# Fitting a nanobody to a DUF4488 protein

An aspartate sits in a loop of our target, just ahead of a helix lined with leucines, putting a negative charge beside a greasy surface. The target is a DUF4488 domain-containing protein from a Flavobacteriales bacterium, and the binder is a 125-residue nanobody.

Target sequence: MKRLIFFLTVSVIMTQCANTEKNKKIESFSGWWIYGQGEHIFKEEKSLNEFQIVFLEEENDIELLYLSITEMEYFPMECIMKGYIDNNILKVIDFEITYIQGCGQELE

Starting nanobody: QVQLVESGGGVVQPGRSLRLSCAASGSIFIIIISGWYRQAPGKQRELVASIEGLNGDTNYADSVKGRFTISRDNSKNTMYLQMNSLKPEDTAVYYCYAKALVWLPNGNLIYRKYWGQGTQVTVSS

A model of the two together, with the target as the first chain:
Amino acid sequence: MKRLIFFLTVSVIMTQCANTEKNKKIESFSGWWIYGQGEHIFKEEKSLNEFQIVFLEEENDIELLYLSITEMEYFPMECIMKGYIDNNILKVIDFEITYIQGCGQELE
Amino acid sequence: QVQLVESGGGVVQPGRSLRLSCAASGSIFIIIISGWYRQAPGKQRELVASIEGLNGDTNYADSVKGRFTISRDNSKNTMYLQMNSLKPEDTAVYYCYAKALVWLPNGNLIYRKYWGQGTQVTVSS
């Protein structure tokens, strides 16, 4: 009796995890991208919550991109992140930069 | 919208030089990384040289170190590959590439990779 229930519970959990990952909805999140000391953080404008960023399109140049715009660590760069939040991690498939400061283009 | 156009390819004898150019056009804010790949018939595309927009740091394939020099003119959005002491093994189609922030019509920037159509380099007697 209890062993049968345990096997059924495990099967349901594995099915739910697979379906949950399959059904993650891609959304757009407005906020600030902050990079420093090897860490990427997103602060969402709407909620003021902070998430670790994981870029799903792995590129060795994401840190170079950030520093090329901000010219310093820990500068809050306004952006729109496209992706989904899973376990307090924002998983990003694409993004847009919405405001640039420090490059002489703050009027944009 | 963004286009990369290679020029300067051709047929040359071993030991001669060629200079490739790659002109970028379109709504480009800044090029972050750019460079050259090459592909010989029946082989995979391989990195030849790259240059970082911010620092000017360069990277070369071992097979071309000391013979090839990459450079960039940021004011023209153009990069160059000076190819000296050419060998038959350098025969390939050369593709420029760039990873750049480009303007959307709404004034936002996106980060995208672009490829040229390629230019043939043939080194033969």

Every structure and binding effect here is computed rather than measured. Numbering runs sequentially along each chain, with no antibody scheme.

That aspartate, target Asp61, meets Lys99 and Tyr111 from the nanobody's CDR3 loop, which also runs along a target strand. CDR1 and CDR2 lean on the helix. Each mutant is made from, and compared with, the best nanobody so far, called the template.

## Phe29Leu, Leu101Val and Leu109Arg

Q: Before Phe29Leu, Leu101Val and Leu109Arg go on the order sheet, do they hurt binding?

A: Yes, predicted binding suffers badly. In the template, Phe29 and Leu109 share target Ile100, while binder Leu101 touches target Leu65, Ile69 and Ile97. The mutant cannot be placed reliably. Smaller side chains and a new charge may spoil this hydrophobic packing, though no single substitution can be blamed.

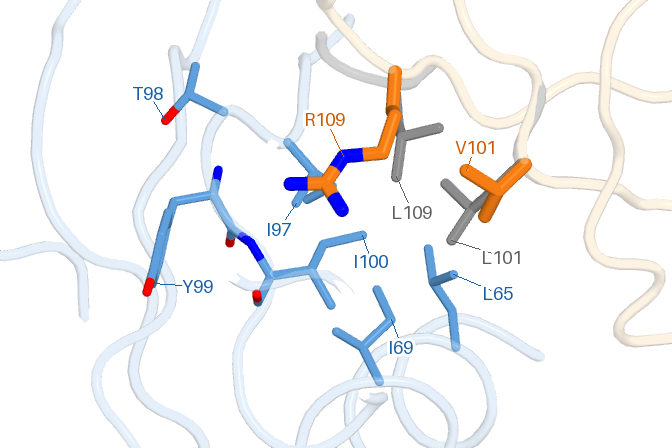
Leu109Arg and Leu101Val overlaid on the template's pose near target Leu65, Ile97 and Ile100, with old side chains gray, new ones orange and target residues blue. Here and below, any dashes link polar atoms that lie close in one sampled model; the text follows the consensus of the predictions, so the two can differ.

## Asn106Asp

Q: What is the expected affinity change for Asn106Asp?

A: A decrease. Asn106 in CDR3 only grazes target Glu96, and aspartate puts a second negative charge there. Repulsion probably outweighs the new packing of binder Trp103 on target Ile100 and binder Leu109 on target Ile97.

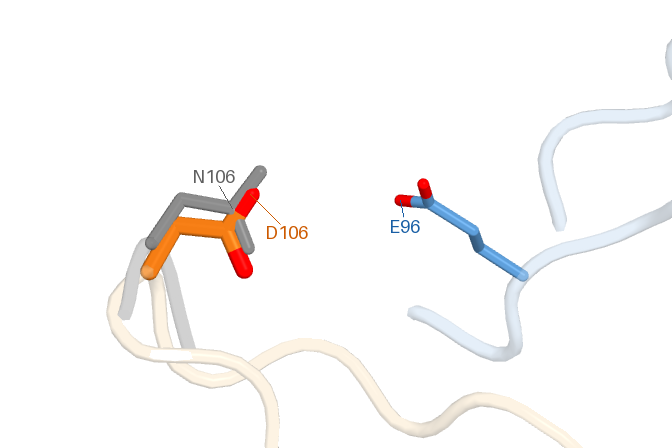
Asn106Asp beside target Glu96.

## Gly53Ala, Ala100Pro and Asn106Thr

Q: Do Gly53Ala, Ala100Pro and Asn106Thr strengthen binding?

A: Yes, modelled binding strengthens, and this mutant becomes the template. Contacts don't explain it: none of the new residues touches the target steadily, and the faint contact with target Glu96 fades. Alanine might stiffen CDR2 and proline CDR3, but their contributions cannot be separated from threonine's.

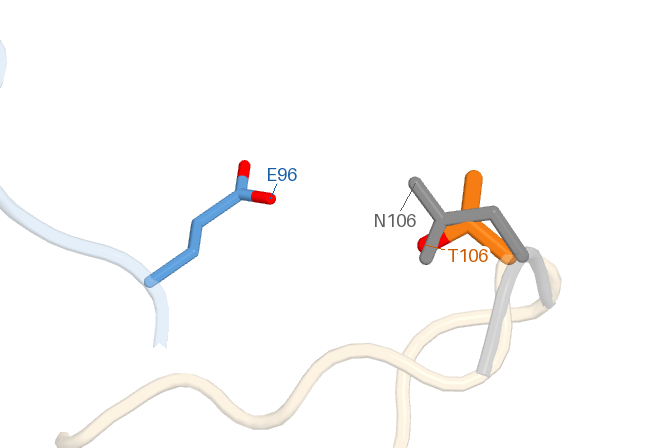
Asn106Thr with target Glu96.

## Asn55Gly, Leu109Ser and Tyr111Phe

Q: What is the net effect of adding Asn55Gly, Leu109Ser and Tyr111Phe to the template?

A: A large predicted loss, with no dependable bound structure. Asn55 has no lasting contact to lose. Serine, however, removes the greasy side chain resting on target Ile100, and phenylalanine lacks the hydroxyl that bonds to target Asp61. Both could contribute.

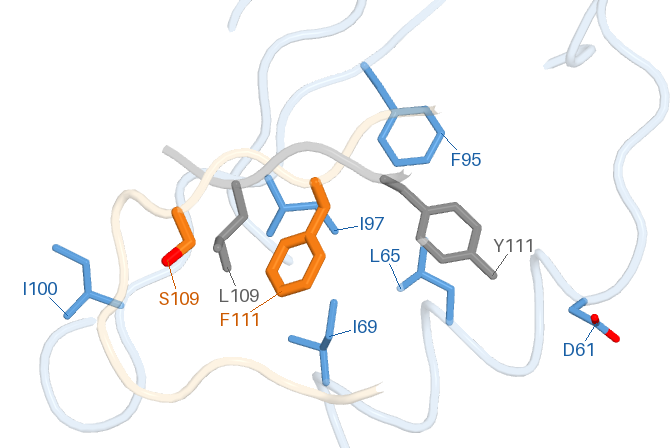
Tyr111Phe and Leu109Ser with target Asp61, Phe95, Ile97 and Ile100.

## Ile32Arg

Q: Is the Ile32Arg mutant a stronger binder than the template?

A: No, it is predicted to be far weaker, and its placement is uncertain. Ile32 in CDR1 nestles against Leu64 and Leu65 of the target helix. Leucines offer nothing to replace the water around a charged group, so arginine is probably costly to bury here.

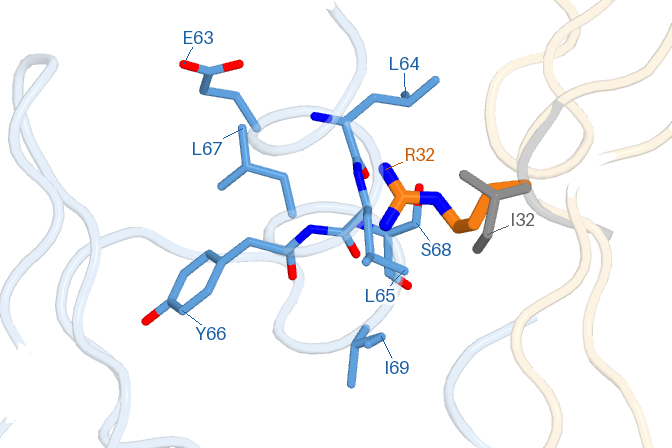
Ile32Arg overlaid on the template's pose beside target Leu64, Leu65 and Ser68.

## Phe29Leu, Ile32Leu and Leu54Ile

Q: Before I order Phe29Leu, Ile32Leu and Leu54Ile together, do they hurt binding?

A: No, the prediction is essentially neutral, and the template stays. Binder residue 29 lets go of target Ile100, and binder Asn108 stops packing against target Glu96. The new Leu32 and Ile54 each trade a helix leucine for target Ser68, keeping target Leu65 and Leu64 respectively. The helix seems to accept similar hydrophobic shapes.

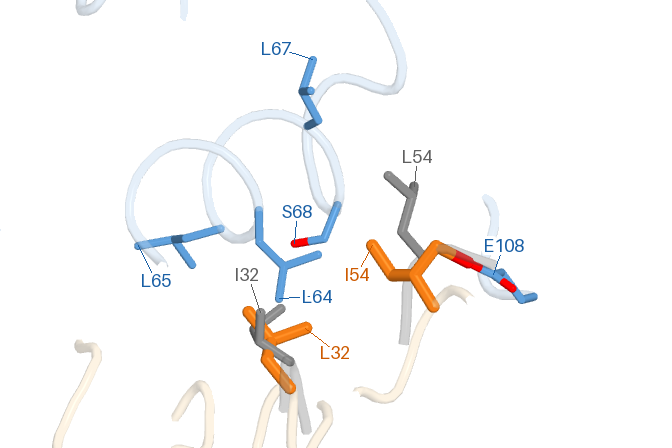
Ile32Leu and Leu54Ile with target Leu64, Leu65, Leu67 and Ser68.

## Tyr111Phe

Q: What affinity change is expected from Tyr111Phe alone?

A: A decrease. The ring still rests on target Leu65 and Phe95, but both the hydrogen bond and the packing with target Asp61 disappear. Tyrosine appears to suit this boundary because its ring serves the greasy patch while its hydroxyl serves the acid.

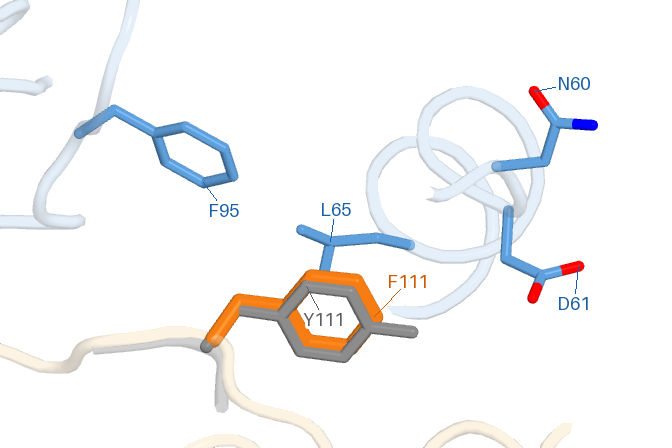
Tyr111Phe among target Asp61, Leu65 and Phe95.

## Glu52Pro

Q: Does Glu52Pro strengthen binding to the target?

A: No, computed binding gets much weaker. Either residue at this CDR2 position touches target Leu64, and binder Leu54 merely moves from target Leu67 to Ser68. That hardly explains the loss. Something specific to glutamate, perhaps a role in shaping the loop, may be missing.

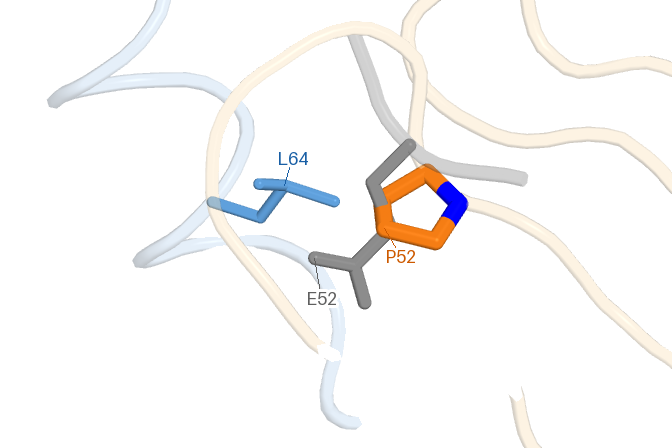
Glu52Pro against target Leu64.

## Ile32Arg, Asn108Glu and Tyr111Ile

Q: What is the net effect of Ile32Arg, Asn108Glu and Tyr111Ile?

A: A steep loss in predicted binding, with no trustworthy pose. Ile32Arg is very damaging even alone, so the others are hard to judge. Glutamate would bring a like charge to target Glu96, where asparagine makes a hydrogen bond, and isoleucine has no hydroxyl for target Asp61.

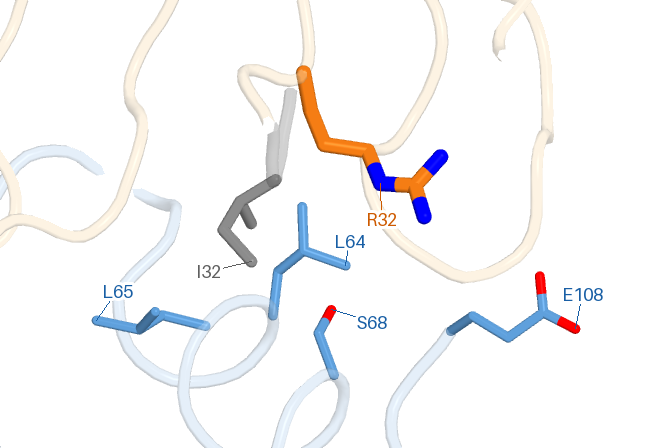
Ile32Arg superimposed on the template's pose with target Leu64, Leu65, Ser68 and Glu108.

## Glu52Thr

Q: Does the Glu52Thr mutant bind more strongly than the template?

A: No, it is modelled as far weaker. Threonine keeps the contact with target Leu64, and binder Leu109 even adds packing on target Ile97, so contacts again give no explanation. With threonine and proline both faring badly, losing glutamate itself looks like the problem.

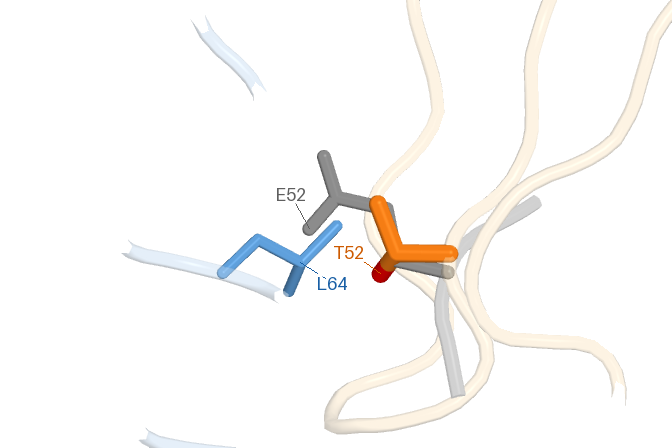
Glu52Thr against target Leu64.

## Ala53Glu, Ile110Val and Tyr111Phe

Q: If I order Ala53Glu, Ile110Val and Tyr111Phe, should I expect binding to suffer?

A: Yes, predicted binding suffers. Binder residue 53 still has no stable contact, and valine touches target Glu96 as isoleucine does. Phenylalanine again loses target Asp61, which could account for the drop, given how Tyr111Phe fares alone.

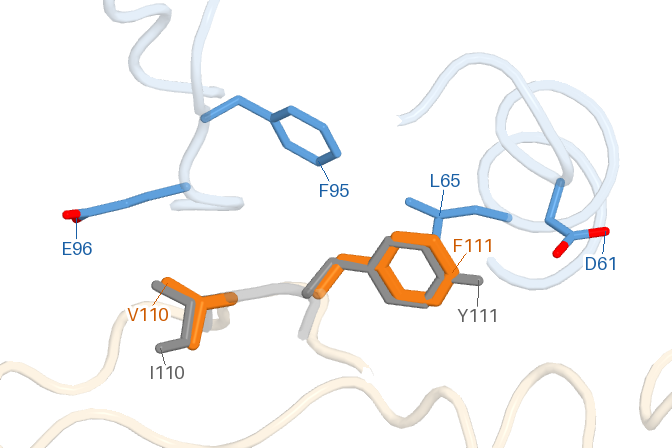
Tyr111Phe and Ile110Val with target Asp61, Leu65, Phe95 and Glu96.

## Tyr111Val

Q: What is the expected affinity change for Tyr111Val?

A: A large decrease, and the nanobody finds no convincing position. Valine cannot hydrogen-bond to target Asp61 through its side chain and is probably too short to span target Leu65 and Phe95. Phenylalanine's milder loss suggests that the ring matters as well as the hydroxyl.

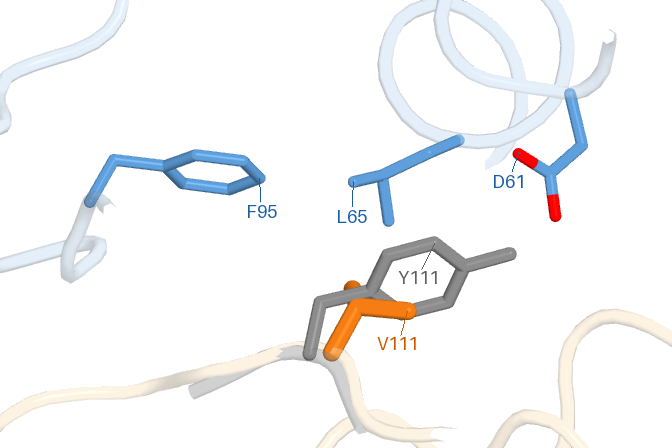
Tyr111Val overlaid on the template's pose among target Asp61, Leu65 and Phe95.

## Ile30Gly

Q: Does Ile30Gly strengthen binding?

A: Yes, predicted binding strengthens, making this the new template. Ile30 in CDR1 has no regular target partner. Glycine just brushes target Leu107, and nearby binder Ile32 gains packing against target Ser68. Shedding a bulky side chain and freeing the backbone may let CDR1 settle more snugly.

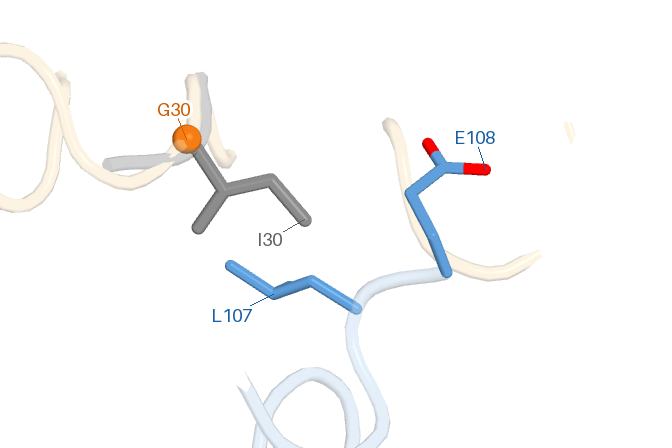
Ile30Gly near target Leu107 and Glu108.

## Ile32Tyr, Glu52Trp and Leu109Tyr

Q: What is the net effect when the template takes on Ile32Tyr, Glu52Trp and Leu109Tyr?

A: A heavy computed loss, with no reliable complex. Binder Ile32 fits among target Leu64, Leu65, Ser68 and Leu107, and binder Glu52 shares that first leucine, so big rings may crowd the helix. Leu109Tyr alters the side chain on target Ile100, and this mutant cannot separate the effects.

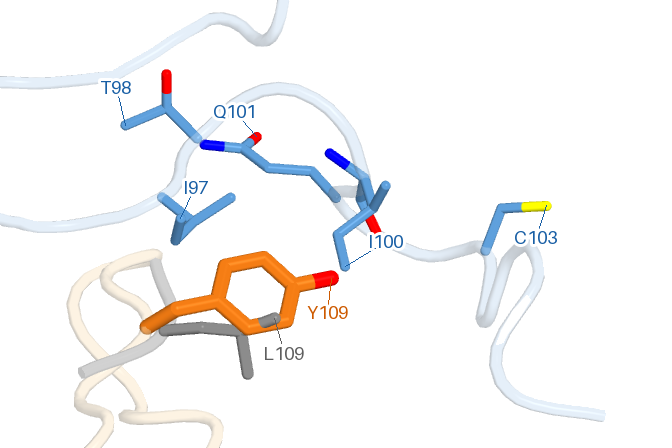
Leu109Tyr superimposed on the template's pose near target Ile97, Ile100 and Cys103.

## Phe29Tyr, Leu54Thr and Arg112Phe

Q: Is the mutant with Phe29Tyr, Leu54Thr and Arg112Phe a stronger binder?

A: No, it is predicted to be much weaker, and its pose is unresolved. Binder Phe29 covers target Ile100, Gly104 and Leu107, while binder Leu54 covers target Leu64 and Leu67. Hydroxyls may sit poorly on these nonpolar patches, and Arg112Phe removes a salt bridge to target Asp94. Any of these could matter.

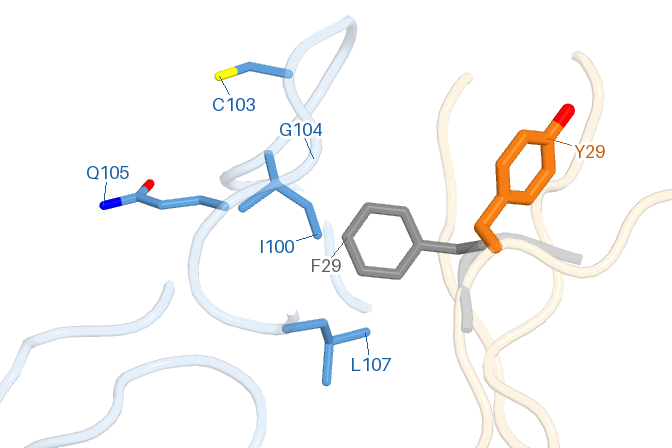
Phe29Tyr overlaid on the template's pose with target Ile100, Gly104 and Leu107.

## Lys113Tyr

Q: Before I put Lys113Tyr on the order sheet, does it hurt binding?

A: Yes, modelled binding suffers greatly. Lys113 in CDR3 forms a salt bridge with target Glu59, whereas tyrosine finds no steady partner. The nanobody shifts: its Lys99 loses a bridge to target Glu59 and packing on target Asp61, and its Ile32 leaves target Ser68. Lys113 seems to help anchor the binder at the acidic loop.

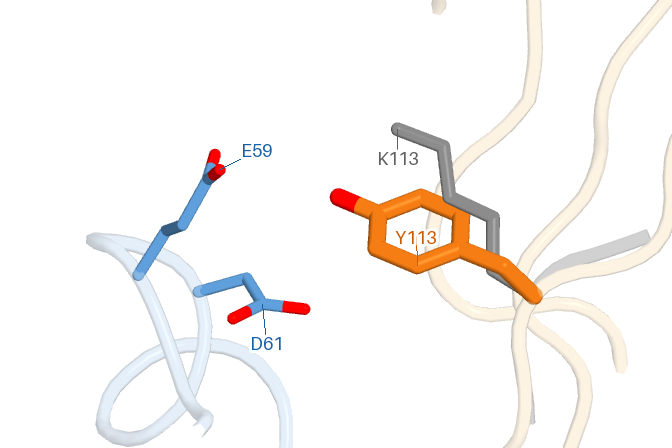
Lys113Tyr with target Glu59 and Asp61.

## Asn55Gly, Ile110Val and Tyr111Phe

Q: What affinity change is expected from Asn55Gly, Ile110Val and Tyr111Phe?

A: A decrease. Binder positions 55 and 110 make little or no contact either way, while phenylalanine once more gives up target Asp61, a likely cause. Elsewhere, binder Lys113 loses its bridge to target Glu59, binder Leu54 slides from target Leu64 to Ser68, and binder Ile33 gains packing on target Asp61.

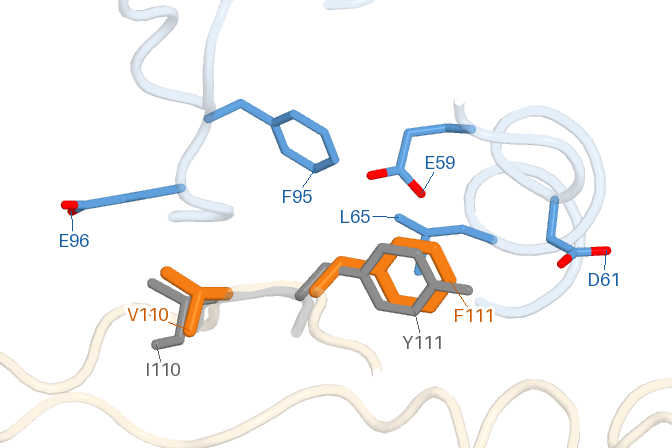
Tyr111Phe and Ile110Val with target Glu59, Asp61, Phe95 and Glu96.

## Leu109Tyr

Q: Does Leu109Tyr alone strengthen binding?

A: No, predicted binding stays about the same, so the template keeps leucine. Tyrosine preserves the backbone hydrogen bond with target Ile97 and the packing on target Ile100, and adds packing on the former. A bond between backbones can survive a side-chain swap, which may explain the tolerance. It also points suspicion at Ile32Tyr or Glu52Trp in the earlier triple mutant.

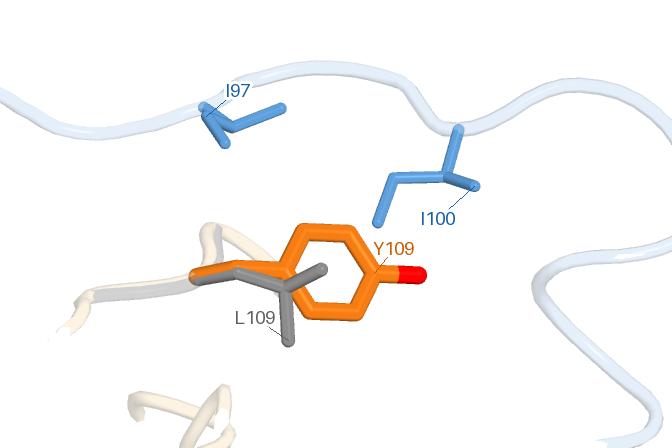
Leu109Tyr with target Ile97 and Ile100.

## The final design

The best design carries Ile30Gly, Gly53Ala, Ala100Pro and Asn106Thr, and is predicted to bind far better than the start, with a confidently modelled interface.

Final nanobody: QVQLVESGGGVVQPGRSLRLSCAASGSIFGIIISGWYRQAPGKQRELVASIEALNGDTNYADSVKGRFTISRDNSKNTMYLQMNSLKPEDTAVYYCYAKPLVWLPTGNLIYRKYWGQGTQVTVSS

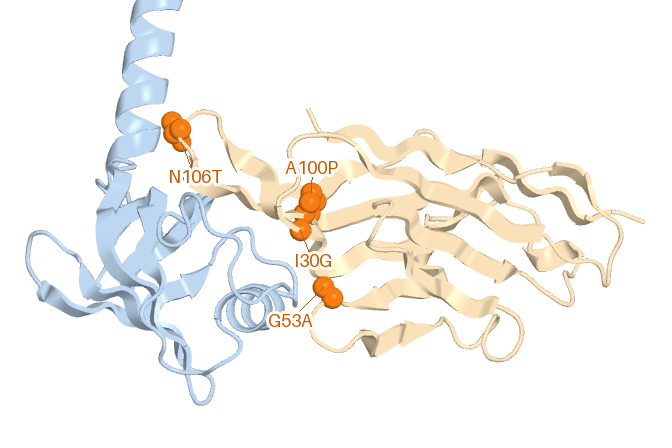
The final complex, with the target pale blue, the binder pale orange and side chains that differ from the start as orange spheres.

## What this target wants

At the target's acidic loop, the predictions favor lysines at binder positions 99 and 113, and tyrosine at 111, whose hydroxyl reaches target Asp61 while its ring covers target Leu65 and Phe95. On the helix, they favor medium-sized aliphatic residues at binder positions 32, 54 and 101, plus Glu52 for reasons the contacts leave unclear.

Along the strand, binder residue 109 pairs with the target backbone and can be leucine or tyrosine. Binder Asn108 and Arg112 engage target Glu96 and Asp94, and binder Phe29 covers the loop beyond, though these, like positions 54 and 101, are only changed in combinations.

The predictions disfavor arginine at binder position 32, an acid at 106 beside target Glu96, and the replacements tried for binder Glu52, Tyr111 and Lys113. The computed gains come from loop positions with little direct contact, which suggests keeping the anchors and tuning the loops that hold them.